Target, a DUF1841 domain-containing protein from unclassified Candidatus Rokubacteria: MRYDPEAAPDPVKWLAMTEADRLAVVLRHHRSVKHYAGSPQLHAAIHVTVETQLAERHPAATDAMNRLIADGLRRHEALHAIGSVVAAEMFEIVKSKRTHDPEAYSRKLQSLTATAWRAGDGE

Starting nanobody, numbered sequentially rather than by an antibody scheme: QVQLVESGGGLVQAGDSLRVSCAGSGFIFSLALLGWFRQAPGKEREFVASILGGDRTDYADSVRGRFTISRDNAESMMYLQMNSLKPEDTAVYYCAALILRLGGLSSLSVDRYWGQGTQVTVSS

This is the structural model for those sequences.
Amino acid sequence: MRYDPEAAPDPVKWLAMTEADRLAVVLRHHRSVKHYAGSPQLHAAIHVTVETQLAERHPAATDAMNRLIADGLRRHEALHAIGSVVAAEMFEIVKSKRTHDPEAYSRKLQSLTATAWRAGDGE
Amino acid sequence: QVQLVESGGGLVQAGDSLRVSCAGSGFIFSLALLGWFRQAPGKEREFVASILGGDRTDYADSVRGRFTISRDNAESMMYLQMNSLKPEDTAVYYCAALILRLGGLSSLSVDRYWGQGTQVTVSS
Repeated sequence: MRYDPEAAPDPVKWLAMTEADRLAVVLRHHRSVKHYAGSPQLHAAIHVTVETQLAERHPAATDAMNRLIADGLRRHEALHAIGSVVAAEMFEIVKSKRTHDPEAYSRKLQSLTATAWRAGDGE
Repeated sequence: QVQLVESGGGLVQAGDSLRVSCAGSGFIFSLALLGWFRQAPGKEREFVASILGGDRTDYADSVRGRFTISRDNAESMMYLQMNSLKPEDTAVYYCAALILRLGGLSSLSVDRYWGQGTQVTVSS
């Protein structure tokens, strides 16, 4: 399966892949377009997390994707915006020594806008 | 099999600088959000700094501007450069790693690992 962040993967095929295979196809795309400074593997892992939430029809992630596309973001930009919320949750889990908080995570997704994302710079 | 091993602690004078290190093994180092914590005698372990990727960092207010977190993914090392040290910085410093799990029924799940710590003592 070839990964294109501008097109949603087939959710049946995506969810049938192993974690390792999902990471590999996303990381292959990263190398084909340019290396990110820092951690390309972690960036790819965040992409996998977001794509998996979308394939599983996570309500807040799906609503955020649809809203951001309607607001004019390309799908890849919307993935980065949703991914920034994943990154923020990871920082909070480390900083606060708490477990994942699905309610707070969903509220942050619900507050995403294209304007706020563009002002904060893309990943 | 995940291991985090801190080193570089020691006894220093107030105003000195010190660099502590964390070596990681048993995981893909570049996949982790990394952090430093510290625990002073009689106190709870507290957050010091964290780093995601090469340039996304966060710091506790008590160390902001004095401490710098960095990572070298090629060598599987994380560092904490501690400048302008104060007696209140005296603590055991712990390395931490947070790793995303990329599957299963949970849409966001993480594993957390700790090192055994390195002692930093700042005398007045």

The structures here were modeled, so every effect on binding is a prediction rather than a measurement.

## Round 1: Leu108 to Tyr

Changing Leu108 to Tyr in CDR3 gave a large predicted loss. The leucine had rested against the target's Glu89 and His100, whereas the variant could not be placed reliably on the target. One possibility was that the site had no suitable partner or space for the tyrosine hydroxyl. The starting design remained the template.

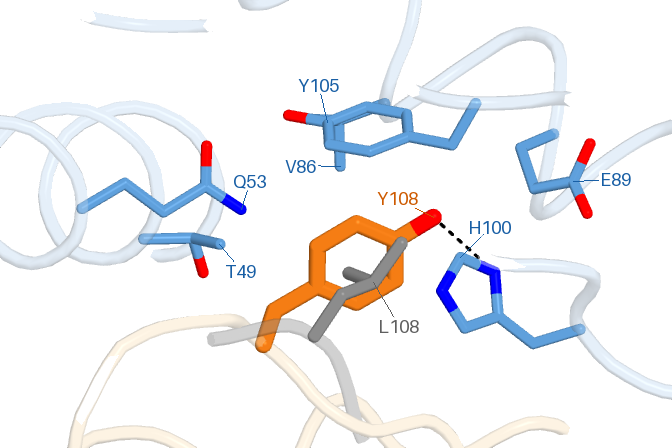
Leu108 to Tyr near target Glu89 and His100, with the old side chain in gray, the new one in orange and target residues in blue. Only one of the repeated predictions is pictured each time, with dashes for its possible hydrogen bonds; the text goes by what most predictions agree on, which may be fewer bonds.

## Round 2: Leu33 to Gly and Leu100 to Tyr

With Leu33 to Gly in CDR1 and Leu100 to Tyr in CDR3, predicted affinity was far lower. Leu33 had covered the target's Met90, Phe91 and Val94, and Leu100 its Ala45, Ile46, Val86 and Met90. No dependable binding mode emerged. Glycine may have left a hole and tyrosine may have crowded its site, but the effects could not be separated. Neither was kept.

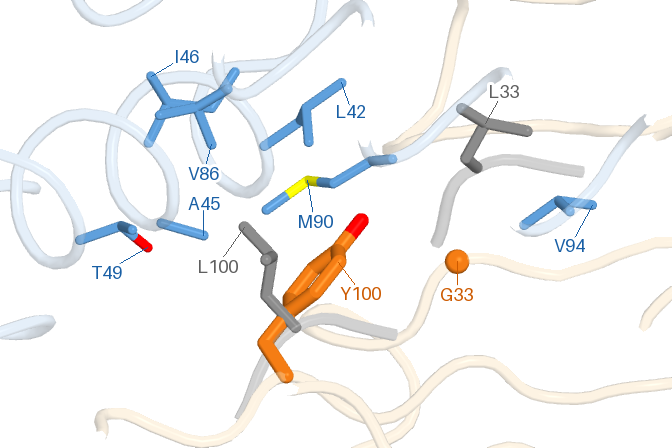
Leu33 to Gly and Leu100 to Tyr, with target Ala45, Ile46, Val86, Met90 and Val94.

## Round 3: Leu31 to Ile

Leu31 to Ile in CDR1 left predicted affinity about the same. The side chain stayed on the target's Gln41 and traded Leu23 for Leu42. Elsewhere, binder Ser106 gained a backbone hydrogen bond to target Glu56, while binder Ser50 lost touch with target Phe91. These exchanges apparently balanced out, and the template kept its leucine.

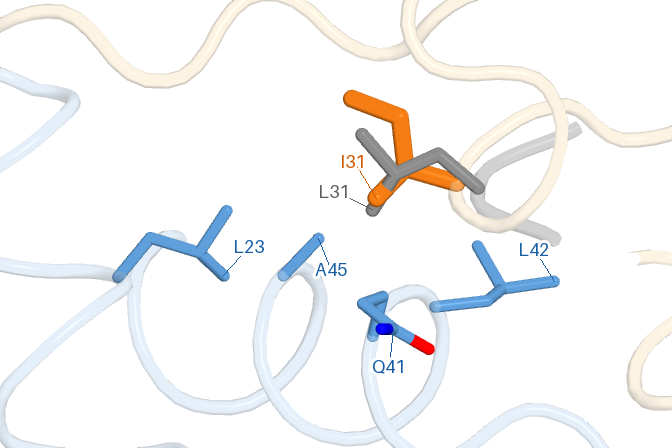
Leu31 to Ile beside target Leu23, Gln41, Leu42 and Ala45.

## Round 4: Leu100 to Asp

A large predicted loss followed Leu100 to Asp. The leucine's neighbors on the target, Ala45, Ile46, Val86 and Met90, were all nonpolar, and the variant had no trustworthy docked structure. Burying a carboxylate there would probably cost its hydration with nothing to compensate the charge. Leu100 stayed.

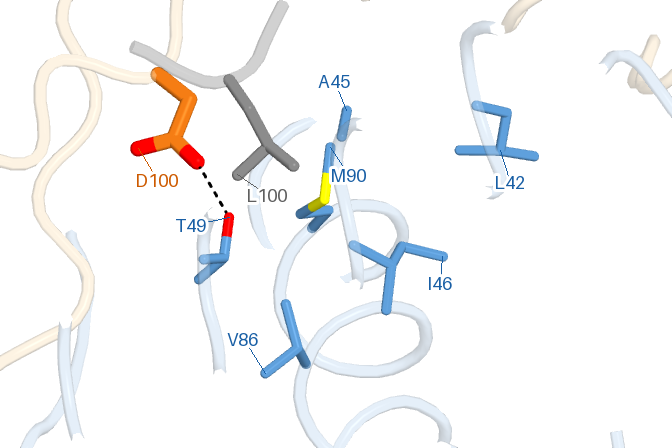
Leu100 to Asp among target Ala45, Ile46, Val86 and Met90.

## Round 5: Leu108 to Pro

Predicted affinity fell sharply with Leu108 to Pro, and the model no longer settled on a convincing complex. Proline has less reach than leucine and restricts the backbone, so it may have both given up the packing on target Glu89 and His100 and distorted CDR3. The template was unchanged.

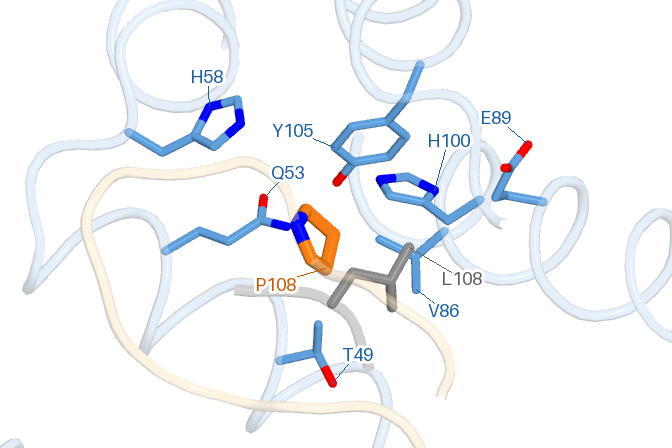
Leu108 to Pro near target Val86, Glu89 and His100.

## Round 6: Leu33 to Asn

Leu33 to Asn produced a large predicted loss, leaving the nanobody's placement uncertain. Asparagine is not much smaller than leucine, but its amide needs hydrogen bond partners that the side chains of target Met90, Phe91 and Val94 could hardly supply. This suggested that the position needed a hydrophobic residue, and the leucine was retained.

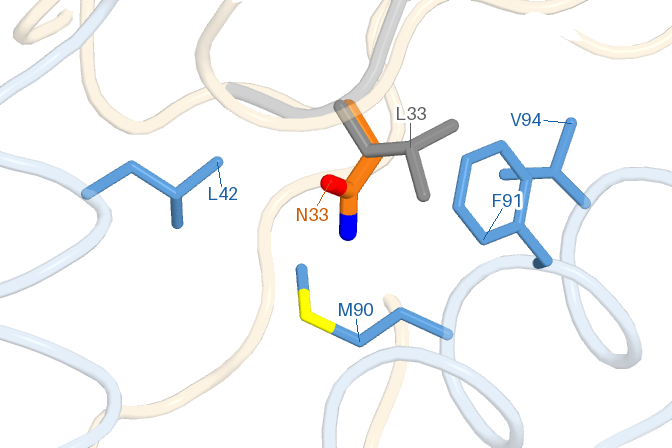
Leu33 to Asn, overlaid on the earlier design's pose, with target Met90, Phe91 and Val94.

## Round 7: Ala32 to Met

Predicted affinity was lower after Ala32 to Met in CDR1. The alanine had only grazed the target's Leu42, so the loss of a reliable binding mode was not explained by its contacts. The longer side chain might have disturbed the loop that presents Leu31 and Leu33. It was not adopted.

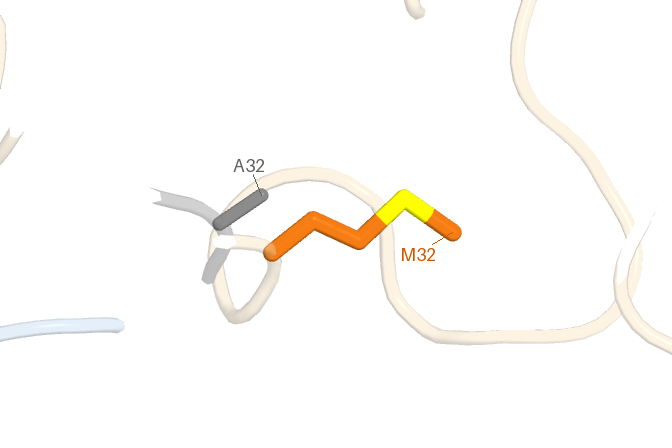
Ala32 to Met, with no target residue near enough to be drawn.

## Round 8: Leu108 to Lys

Leu108 to Lys led to a large predicted loss. A salt bridge to the target's Glu89 might have seemed plausible, but the variant gave no credible complex in which to find one. The leucine had probably contributed by laying a nonpolar surface against target Glu89 and His100, a role poorly suited to a charged, flexible side chain. The template stood.

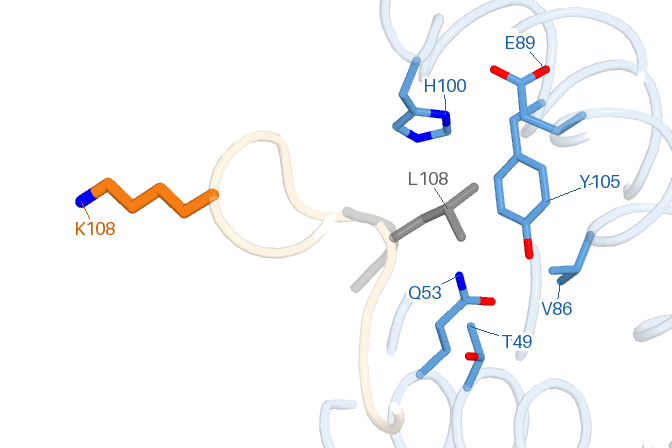
Leu108 to Lys, superimposed on the earlier design's pose, near target Val86, Glu89 and His100.

## Round 9: Leu108 to Phe

Leu108 to Phe brought a predicted gain. The ring preserved the contacts with the target's Glu89 and His100 and also reached Thr49 and Val86, apparently filling the site more completely. Since tyrosine differs only by a hydroxyl, that group, rather than the ring, was the likely problem in round 1. The Phe108 variant became the template.

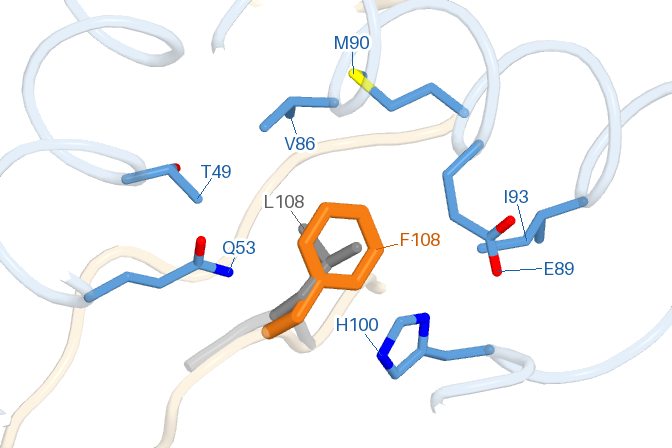
Leu108 to Phe among target Thr49, Val86, Glu89 and His100.

## Round 10: Leu31 to Trp and Phe108 to Tyr

Combining Leu31 to Trp with Phe108 to Tyr made predicted affinity much lower. Leu31 had lain against target Leu23 and Gln41, and Phe108 against Thr49, Val86, Glu89 and His100; the variant's position on the target was unresolved. Tyr108 had already fared badly alone and could have accounted for this, so little was learned about Trp31. Both were discarded.

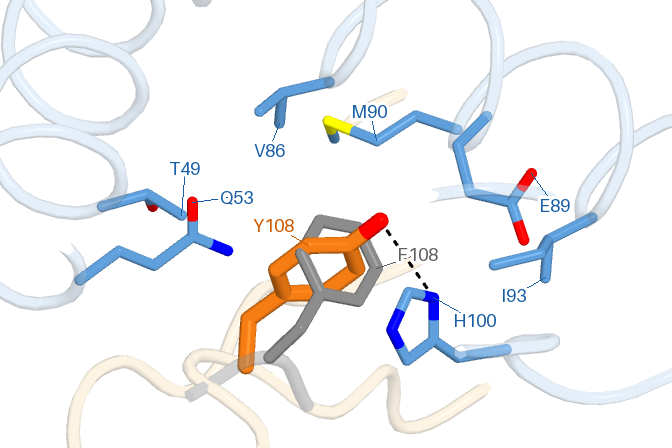
Phe108 to Tyr with target Thr49, Val86, Glu89 and His100.

## Round 11: Leu52 to Ile

In CDR2, Leu52 to Ile caused a predicted loss. Leucine had spanned the target's Leu42, Ala87 and Phe91, but isoleucine touched only Leu42. The binder also lost the packing of Ser50 on target Phe91 and of Leu98 on target Met90, along with Leu102's backbone hydrogen bond to target Arg22. Branching closer to the backbone seemed to fit this site less well, despite the similar hydrophobicity. Leu52 was kept.

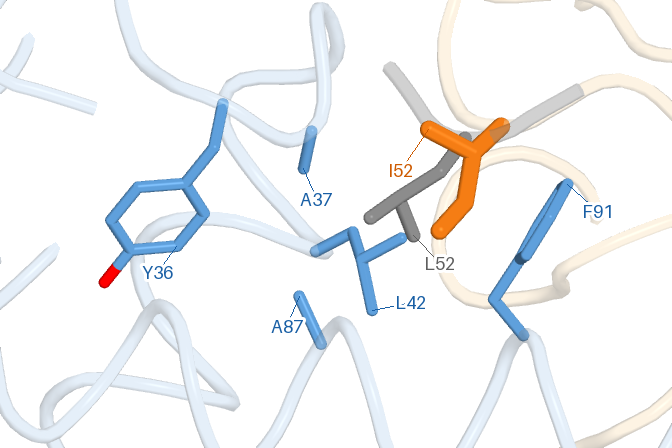
Leu52 to Ile beside target Leu42, Ala87 and Phe91.

## Round 12: Arg56 to Leu and Arg112 to Trp

Arg56 to Leu in CDR2, together with Arg112 to Trp in CDR3, gave a large predicted loss. Arg56 had leaned on the target's Phe91. Arg112 had hydrogen bonded to the backbone of target Ile93 and Arg98 while lying against Ile93 and Lys97. No reliable complex was obtained. Tryptophan would struggle to reproduce those bonds, but either substitution could have been responsible, and both arginines stayed.

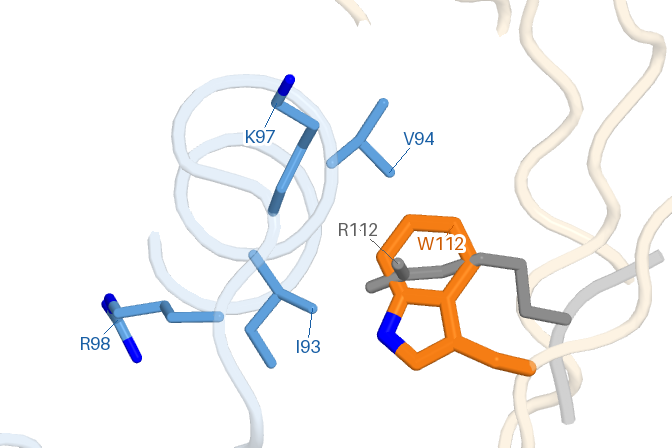
Arg112 to Trp near target Ile93, Val94, Lys97 and Arg98.

## Round 13: Gly54 to Glu

Predicted affinity was higher with Gly54 to Glu in CDR2. The glycine had made no consistent contact, whereas glutamate reached Gly38 in a target loop. Binder Phe108 also picked up target Ile93, although Leu31 lost target Leu23 and Ser107 lost a backbone hydrogen bond to target Gln53. No new salt bridge appeared, so the benefit may have come from added packing rather than charge. Glu54 joined Phe108 in the template.

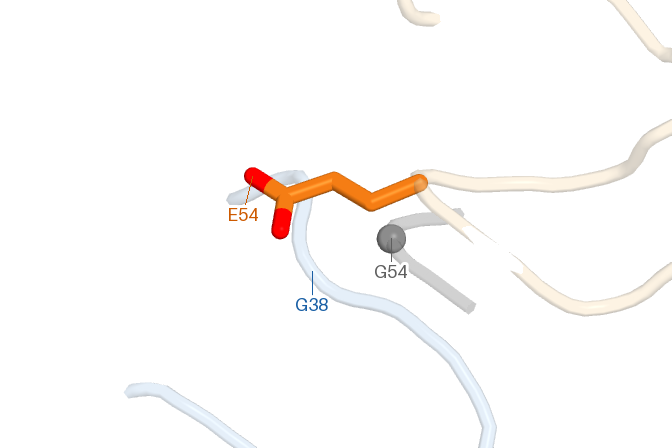
Gly54 to Glu next to target Gly38.

## Round 14: Leu100 to Gly

Leu100 to Gly resulted in a large predicted loss, with no well-defined binding mode. Removing the side chain presumably emptied the site formed by target Ala45, Ile46, Val86 and Met90 and made CDR3 more flexible. Together with the aspartate result, this pointed to a need for nonpolar bulk here. The template kept Leu100.

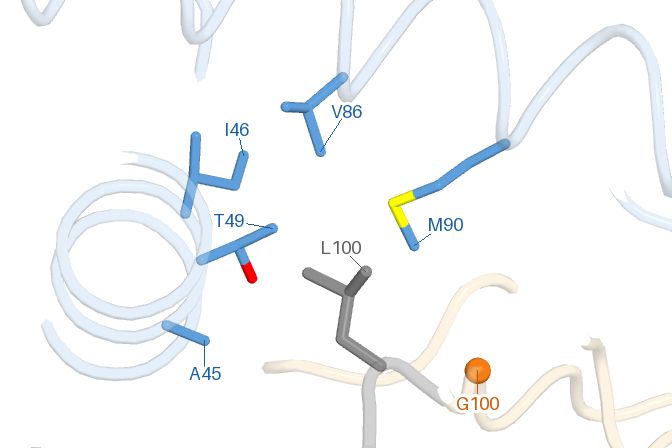
Leu100 to Gly, placed on the earlier design's pose, with target Ala45, Ile46, Val86 and Met90.

## Round 15: Leu31 to Ile and Leu105 to Thr

Pairing Leu31 to Ile with Leu105 to Thr in CDR3 yielded a predicted gain. Leu31 had been touching only the target's Gln41, and isoleucine added Leu42 and Ala45. Leu105 had merely brushed target Glu56, whereas threonine sat against both Glu56 and Leu15. In the same loop, Gly104 and Ser107 gained backbone hydrogen bonds to target Arg22 and Gln53, respectively, and Ser107 met target His58, though Val110 left target Ile93.

The smaller threonine may have let CDR3 settle closer. Ile31 alone had been neutral, but on an earlier template, so the gain could not be assigned to either substitution. Both were carried forward.

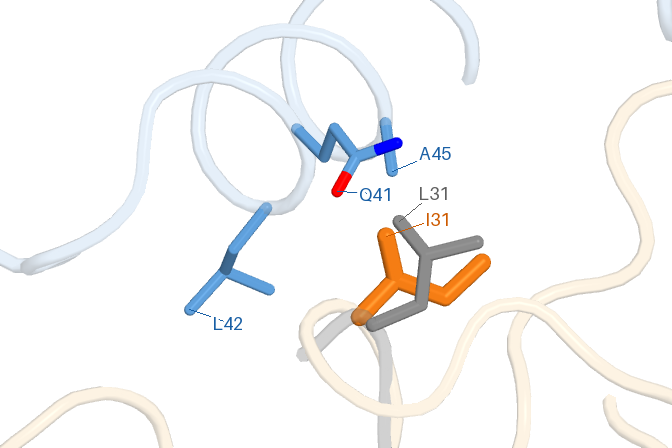
Leu31 to Ile with target Gln41, Leu42 and Ala45.

## Round 16: Leu33 to Tyr and Thr105 to Leu

Predicted affinity was far lower with Leu33 to Tyr and Thr105 to Leu. Leu33 had contacted target Met90, Phe91 and Val94, and Thr105 target Leu15 and Glu56, but the variant could not be docked with any certainty. Earlier templates had bound in the models with Leu105, which made Tyr33 the stronger suspect, perhaps too bulky or polar for its site. Neither entered the template.

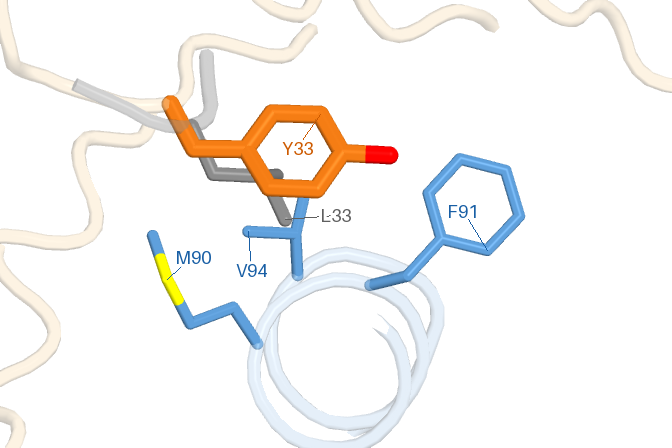
Leu33 to Tyr facing target Met90, Phe91 and Val94.

## Round 17: Leu34 to Val

Leu34 to Val in CDR1 made no appreciable difference to predicted affinity. Neither residue held a lasting contact with the target, so this side chain probably faced into the nanobody, where a smaller hydrophobic group was tolerated. The template retained Leu34.

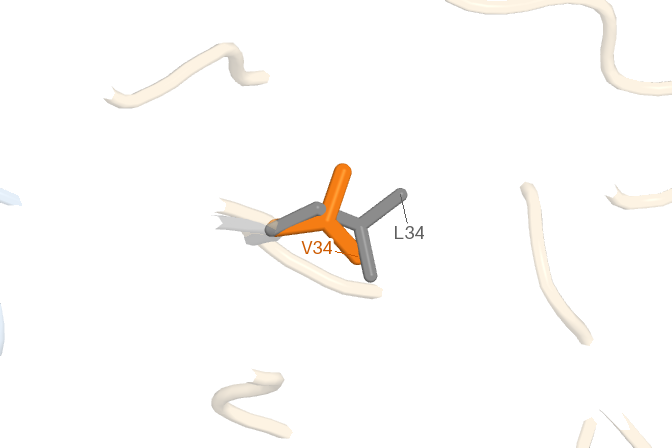
Leu34 to Val, with no target residue close enough to appear.

## Round 18: Leu98 to Gly

A large predicted loss came with Leu98 to Gly in CDR3. Leucine had pressed against the target's Met90, Ile93 and Val94, while glycine only skimmed Met90 and Val94. Binder Val110 picked up target Met90 and Ile93, and Arg112 picked up target Val94, apparently without making up the difference. Binder Leu100 also lost target Ala45, and Leu102 and Gly104 lost their backbone hydrogen bonds to target Arg22. Leu98 thus seemed to brace the loop as well as cover the target, and it was kept.

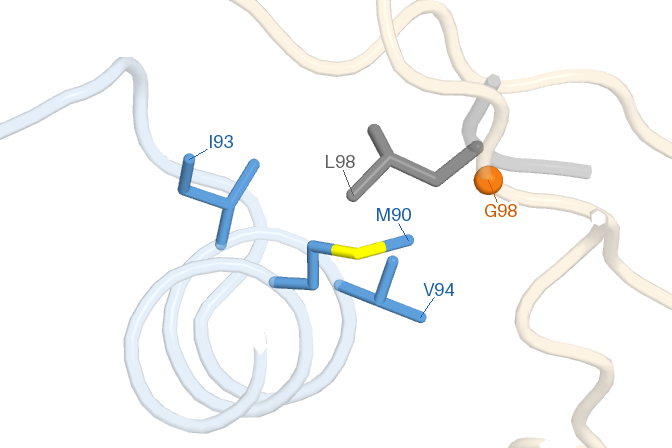
Leu98 to Gly with target Met90, Ile93 and Val94.

## The resulting design

The best design was the template from round 15, carrying Leu31 to Ile, Gly54 to Glu, Leu105 to Thr and Leu108 to Phe. Its predicted affinity was far higher than that of the starting nanobody, and its interface was modeled with confidence.

Final sequence: QVQLVESGGGLVQAGDSLRVSCAGSGFIFSIALLGWFRQAPGKEREFVASILGEDRTDYADSVRGRFTISRDNAESMMYLQMNSLKPEDTAVYYCAALILRLGGTSSFSVDRYWGQGTQVTVSS

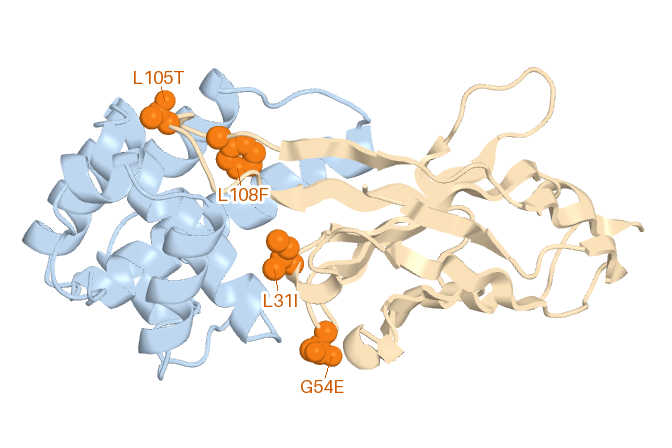
The whole final complex, with the target in pale blue, the binder in pale orange and side chains that differ from the start as orange spheres.

The predictions favored a hydrophobic core of binder leucines at 33, 52, 98 and 100, covering the target's helical surface from Val86 to Val94 along with Leu42 and Ala45. At binder position 108 they favored a nonpolar aromatic ring, which ended up against target Val86, Glu89, His100 and Tyr105. Improvements around the edge came with Glu54 and with Ile31 and Thr105 as a pair.

Polar contacts framed this core, including binder Ser30 with target Gln41, binder Asp58 with target Lys95, and CDR3 backbone hydrogen bonds with target Glu19, Arg22, Gln53 and Glu56. Binder Arg112 bonded to the target's Arg98 backbone, though the individual value of these contacts was not tested.

The predictions argued against glycine at binder positions 98 and 100, asparagine at 33, aspartate at 100, isoleucine at 52, methionine at 32, and tyrosine, lysine or proline at 108. Overall, they favored keeping the leucine core intact and adding closely fitting contacts around it.